# Nanobody mutants against a Corynebacterium glucose PTS component

The target was the PTS system glucose-specific EIICBA component from Corynebacterium, possibly a single domain of it.

Target sequence: MSSKVQAPLAGAVIPMSEVKDEVFASGMVGAGVAVVPEATGTHTVVAPLDGTLQQVLPHAFIVLHESGAGVLVHVGIDTVELEGKGFEVHKAKGEAVRAGEPVVTIDAAAVSAAGYDLTCPVVAMQGTLGEVTSATQVNAGDTLYEVSA

Starting nanobody (VHH), numbered sequentially along the chain: QVQLQESGGGLVQTGGSLRLSCKASGRTSSIYSMAWSRQAPGKQREFVASITWSSGDTYYSGSVKGRFTVSRDNAKETVYLQMNDLKPEDSAVYYCAALVPNDGDSDTPFSIYWGRGTQVTVSS

Co-folded model of the target and the binder:
Amino acid sequence: MSSKVQAPLAGAVIPMSEVKDEVFASGMVGAGVAVVPEATGTHTVVAPLDGTLQQVLPHAFIVLHESGAGVLVHVGIDTVELEGKGFEVHKAKGEAVRAGEPVVTIDAAAVSAAGYDLTCPVVAMQGTLGEVTSATQVNAGDTLYEVSA
Amino acid sequence: QVQLQESGGGLVQTGGSLRLSCKASGRTSSIYSMAWSRQAPGKQREFVASITWSSGDTYYSGSVKGRFTVSRDNAKETVYLQMNDLKPEDSAVYYCAALVPNDGDSDTPFSIYWGRGTQVTVSS
């Protein structure tokens, strides 16, 4: 059984191999794609599938689906260094979520002005990647790929 | 904690082959994936190859694809890098890395553990 993983925010879609971070680009974290949002305004990052928030940080969260598939959304590259500055967290670890529910909001203008790459890897950490979108641009809620446990 | 120990480096002629090993120890059941990276003098460390521990899925940098093969032996908790058709530009210190997902109390979603490295020198 497979589940659809939705874009957690709007932006350009790039292959994981093009992410400018060796750990993501190498597939060490898992397969997936990344979304590159506009460097202006604020963006609300939503849950990409139904499940339970296994981890929630200002710059990253993991949704564990009841099938056992796990999806990491990492908001920006090296953004842990900001120690939460530029982020507003809307959910807590252990909360149930549905796809489309807000998890964090990023001040993209401020984070970009601080010199950080806004690229957001959307990674299947637990599960097998199925069909991947051919779209090069998405809105929040558009399907990125399918995952099965 | 995870500890990594590389072995199998050495001197080899252009066109030759070499097999690197990386033995993992400690809390190895926590390992999600392992990788090889390399660093030549005066250059940044670069990704070479990786393997997901449970699925066996592999990934390669473009510079080594078709010449290098990463593989694993889960029973020995070891990952290998078979390097064929070696070139002088493959000369570097090769590092093994392991990715471990953190629990929900960490301020990062995963940790990376690195070995000490093993030298590979490809002579003309």

All structures and binding effects here, however plausible, were predicted and not measured.

## CDR3 and CDR1 around target Q55, K93 and M28

The first mutant, P101S/D105V/S106K, altered CDR3, where P101 rested against target M125, D105 formed a salt bridge with target K93, and the backbone of S106 hydrogen-bonded to target Q55. The predicted effect was strongly negative. S101 and V105 found no lasting partner, and K106 only grazed target L57. Binder Y32 also lost target M28 and V29, and binder S37 its hydrogen bond to target E22, suggesting a disturbance well beyond the loop.

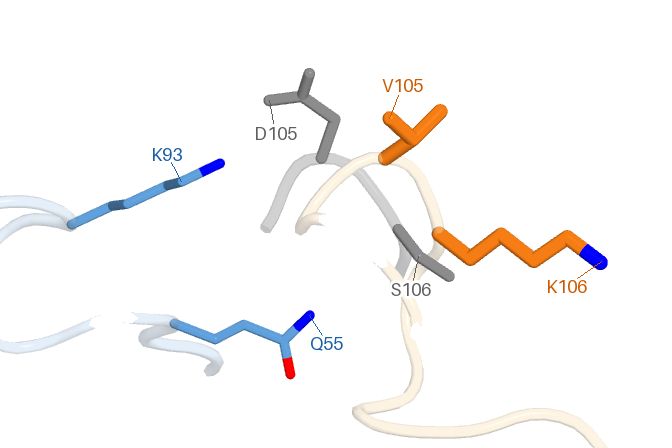
S106K and D105V near target Q55 and K93, with old side chains in gray, new ones in orange and target residues in blue. The close-ups each come from a single predicted structure, whose polar contacts are dashed; a bond that most other predictions lack is treated as absent in the text.

Y32F/S106T changed S106 along with Y32 in CDR1, which lay against target M28, V29 and M125 and hydrogen-bonded to the M125 backbone. This mutant was a poorer predicted binder than the start. F32 contacted target V29, G30 and M125 but lacked the hydroxyl for that bond, while T106 only brushed target Q55 and L57. Either lost hydrogen bond could have been responsible.

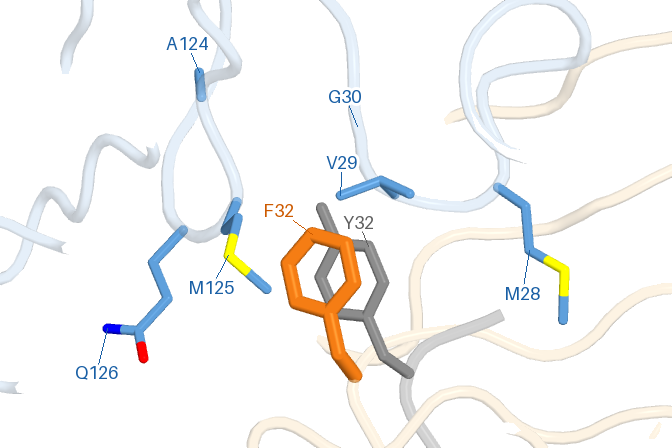
Y32F beside target M28, V29, G30 and M125.

Y32D/L99Q/D105N replaced the same tyrosine, the aspartate paired with target K93, and CDR3's L99, which touched target M28 and V29. It was predicted to bind much more weakly than the start. D32 hardly reached the target, N105 gave up the salt bridge, and Q99 kept the leucine's partners. Charged and polar groups probably suited this greasy patch of methionines and valine badly.

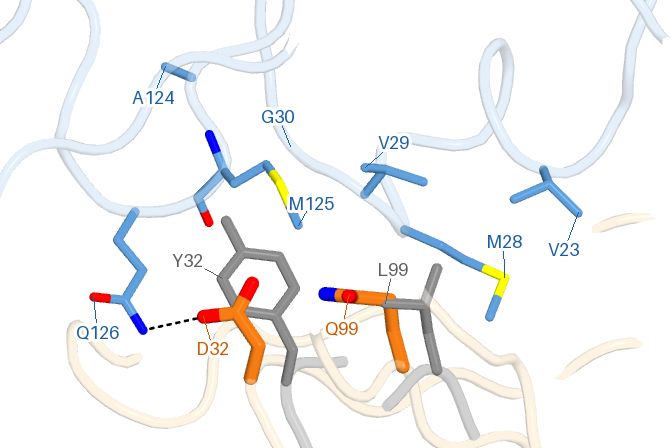
Y32D and L99Q near target V23, M28, V29 and M125.

S33G/D105E/S106P revisited the residues facing target K93 and Q55 and changed S33 in CDR1, which sat against target M28 and hydrogen-bonded to its backbone. The mutant was far inferior to the start by the score, and no reliable bound structure emerged. Glycine removed a hydroxyl and proline a backbone NH, either of which might have mattered.

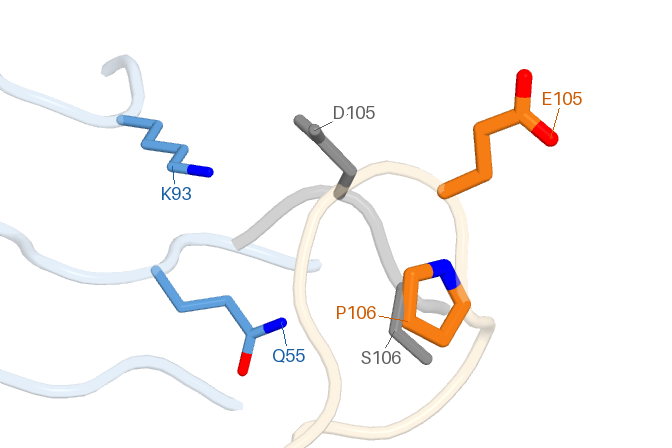
S106P and D105E with target Q55 and K93.

Y32F/D105K again removed the hydroxyl from the ring beside target M125, and reversed the charge facing target K93. The pair was predicted to be harmful. F32 kept the tyrosine's neighbors and added target G30, but lost the hydrogen bond. K105 made little contact with K93, as expected of like charges, and a new backbone hydrogen bond from binder G104 to that lysine apparently did not compensate.

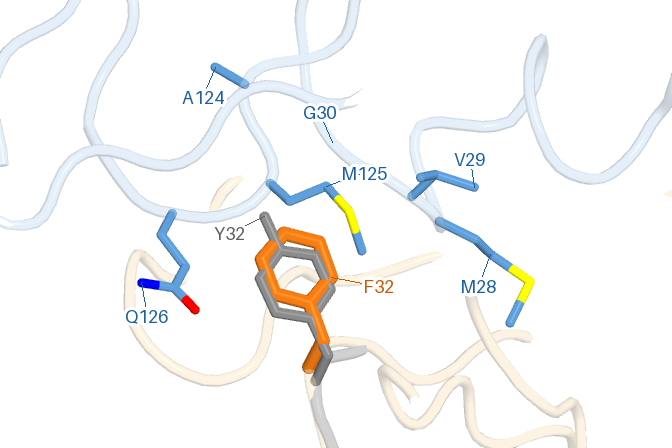
Y32F among target M28, V29, G30 and M125.

S33I alone exchanged the serine bonded to the target M28 backbone for a branched hydrocarbon. The predicted effect was severely negative, and the complex could not be modelled with confidence. With glycine also having appeared in a poor mutant, the site seemed to need both a small side chain and a hydrogen-bonding group.

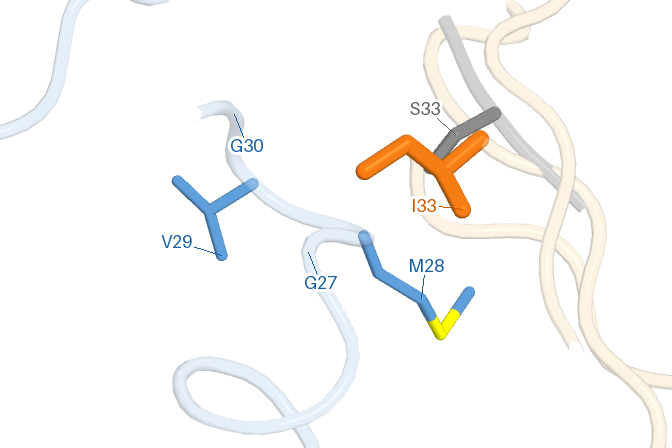
S33I overlaid on the starting design's pose, next to target G27, M28, V29 and G30.

## The target's L57–L72 surface and M125

Y32H/D107P/P109I combined another change at Y32 with two in CDR3, where D107 skimmed target L57, H59 and V80, and P109 touched target A60 and L72. It was predicted to bind more tightly than the start and became the best design so far. I109 kept the proline's partners and added target Q55, L57 and I62. H32 hydrogen-bonded to the target V29 backbone and stayed against V29 and M125, while P107 remained peripheral. Fuller coverage of a hydrophobic surface by isoleucine was a likely contributor. The gain came despite the loss of the D105 salt bridge and of hydrogen bonds from binder S37 and D103.

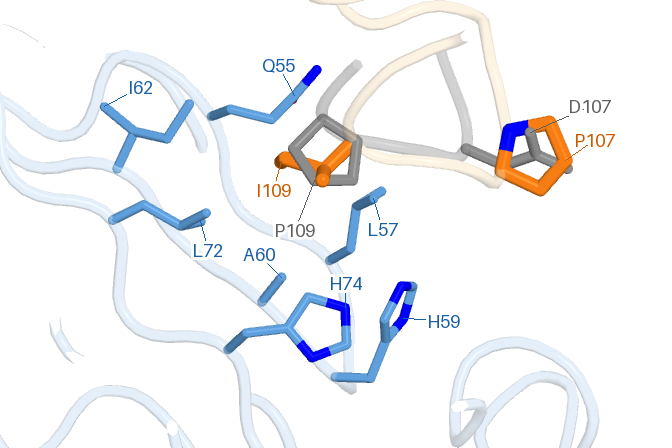
P109I and D107P near target Q55, L57, H59, A60, I62 and L72.

P101Q, made on that design, replaced the CDR3 proline lying against target M125. The mutation was predicted to be helpful and was carried forward. Q101 itself only brushed target Q54, I62 and M125, but its neighbors shifted. Binder L99 gained target V23, which binder I112 lost, and binder F110 traded target V23 and F24 for M125. Removing the rigid proline may have let the loop settle differently, though the contacts gave no clear explanation.

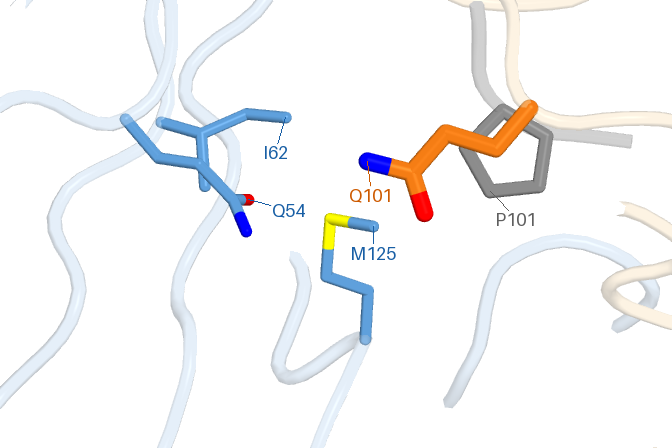
P101Q with target Q54, I62 and M125.

S33I/T108I/I109W altered the serine at target M28, the CDR3 threonine touching target V80, and the isoleucine covering target L57, A60 and I62. It was a much poorer predicted binder than the best design so far, with no dependable bound arrangement. S33I had done the same by itself earlier, so little could be learned about the two CDR3 mutations.

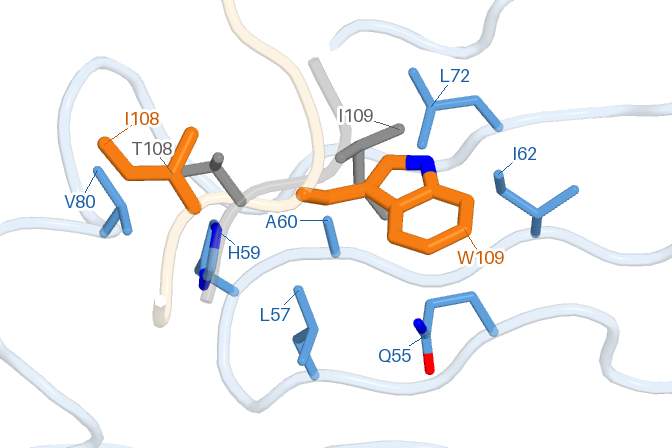
I109W and T108I near target L57, H59, A60, I62, L72 and V80.

S33H/Q101N/G104S changed that serine again, shortened Q101 near target M125, and added a side chain at G104, which skirted target Q55 and K93. The mutant was predicted to bind far more weakly. S104 hydrogen-bonded to K93 and N101 touched M125 faintly, but H33 lost the bond to target M28. Binder H32 also came away from target V29. The larger residue at 33 probably pushed CDR1 off the surface, although it was not tested alone.

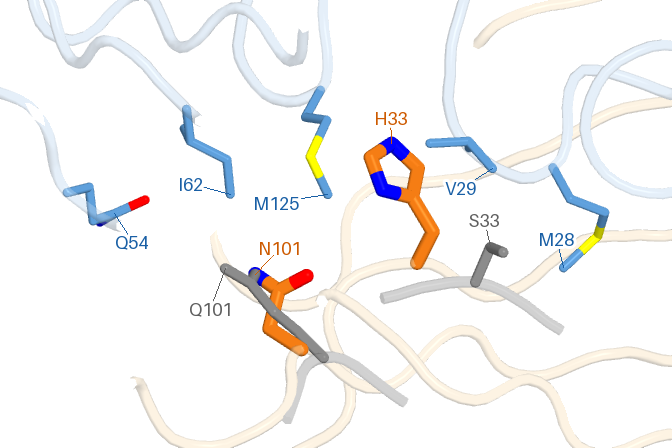
S33H and Q101N near target M28, V29, Q54, I62 and M125.

H32Y restored the original tyrosine in place of the histidine that bonded to the target V29 backbone and touched V29 and M125. The predicted effect was negative, so histidine stayed. Y32 kept those interactions and added a hydrogen bond to the M125 backbone, while binder G104 gained one to target Q55. The contacts did not explain the result, but this single mutation showed that the predictions preferred histidine in this background.

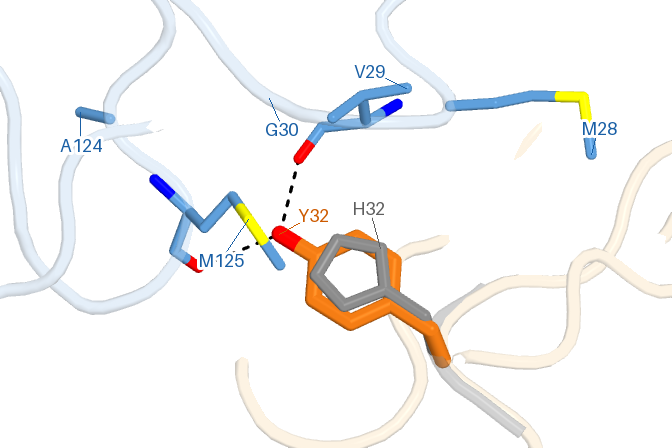
H32Y beside target M28, V29, G30 and M125.

## CDR2 and its neighbors along target A25–V29

T52I/S54N changed two CDR2 residues: T52, in faint contact with target G27, and S54, which had no regular partner. The mutant was superior by the score and became the best design so far. I52 leaned against target M28, while N54 stayed clear of the target. Extra hydrophobic contact with the methionine was the likelier cause, though the mutations were not separated.

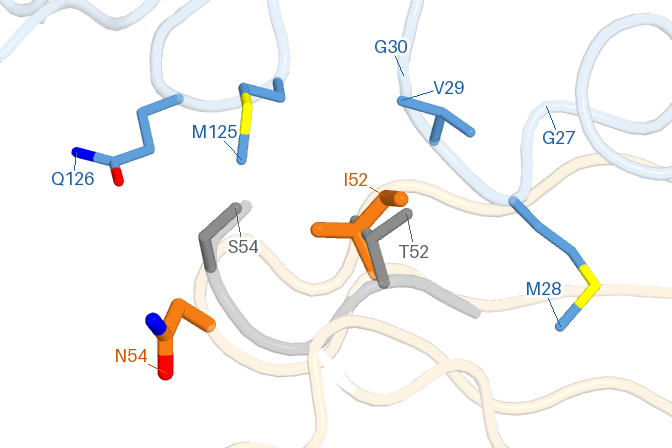
T52I and S54N near target G27, M28, V29 and M125.

A35L/F110W enlarged A35 in CDR1, which touched target M28, and F110 in CDR3, which touched target V29 and M125. Together they were predicted to be harmful. L35 stayed against M28, and W110 contacted target V23, F24, V29 and L72 but left M125. Binder D105 regained its salt bridge, yet binder L99 lost V23 and V29. The added bulk may have displaced side chains that already fitted well.

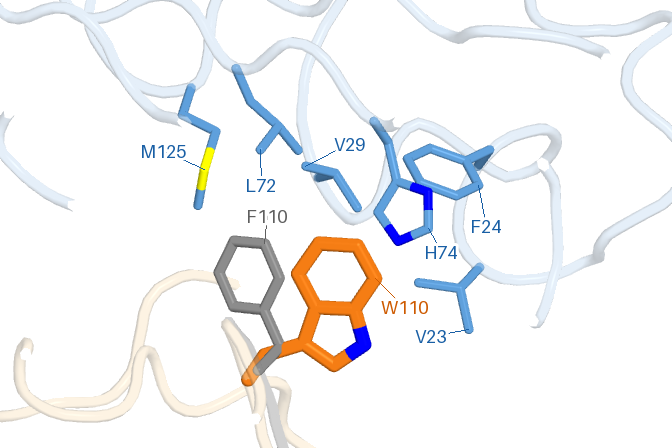
F110W among target V23, F24, V29, L72 and M125.

A35D/S50T/Y59R changed the same alanine and two CDR2 residues: S50, hydrogen-bonded to the target S26 backbone, and Y59, resting on target G27. It was inferior to the best design so far by the score. T50 kept the bond and reached target M28, and R59 bonded to the target A25 backbone and touched S26. D35 remained against M28, where burying a charge may have outweighed those gains.

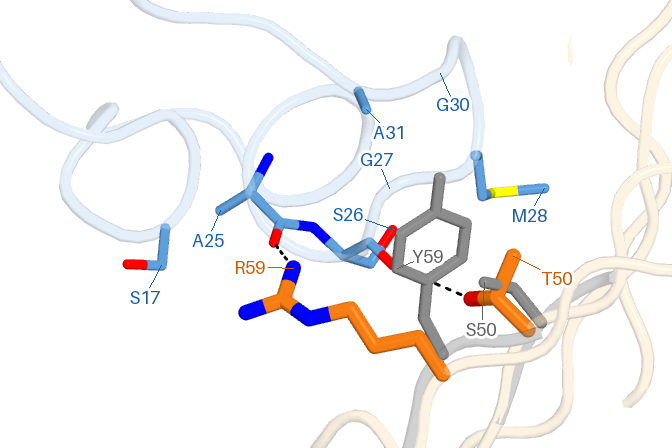
Y59R and S50T near target A25, S26, G27 and M28.

## CDR3 beside target L57 and V80

S106A/T108S trimmed S106, by then only grazing target Q55 and L57, and T108, which touched target V80. The pair was predicted to be harmless but no improvement, and was not kept. A106 brushed L57, and S108 lightly touched L57, V80 and target H59. Neither the serine hydroxyl nor the threonine methyl appeared to contribute much.

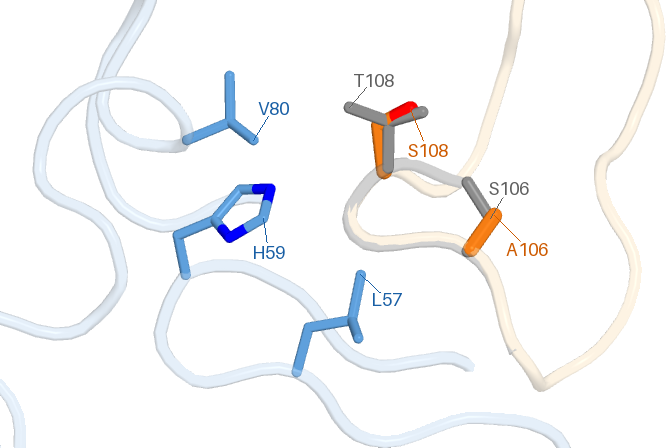
T108S and S106A with target L57, H59 and V80.

## What this target wants from a binder

The overall best design carried Y32H/T52I/S54N/P101Q/D107P/P109I. It was a far better predicted binder than the start, with a confidently modelled interface.

Final sequence: QVQLQESGGGLVQTGGSLRLSCKASGRTSSIHSMAWSRQAPGKQREFVASIIWNSGDTYYSGSVKGRFTVSRDNAKETVYLQMNDLKPEDSAVYYCAALVQNDGDSPTIFSIYWGRGTQVTVSS

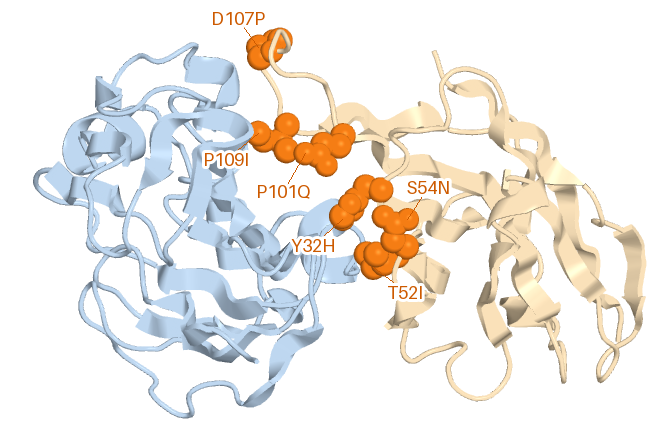
The whole final complex, with the target in pale blue, the binder in pale orange and side chains that differ from the start as orange spheres.

The predictions favored surrounding target M28 and V29 with moderately sized nonpolar side chains, supplied by binder A35, I52, L99 and F110. They also favored hydrogen bonds to the backbone there, from binder S50 to target S26, S33 to M28 and H32 to V29. Binder F47 and Y59 added aromatic contacts near target E22 and G27. At a second patch, binder I109 covered target L57, A60, I62 and L72. Histidine was preferred to tyrosine at binder position 32, and glutamine to proline at 101.

The clearest thing to avoid was replacing binder S33, since every mutant that did so fared much worse in the predictions. Charge at binder 32 or 35, and extra bulk at 35 and 110, also looked unfavorable, though only in combined mutants. The salt bridge to target K93 appeared dispensable, and binder 106 and 108 tolerated smaller side chains.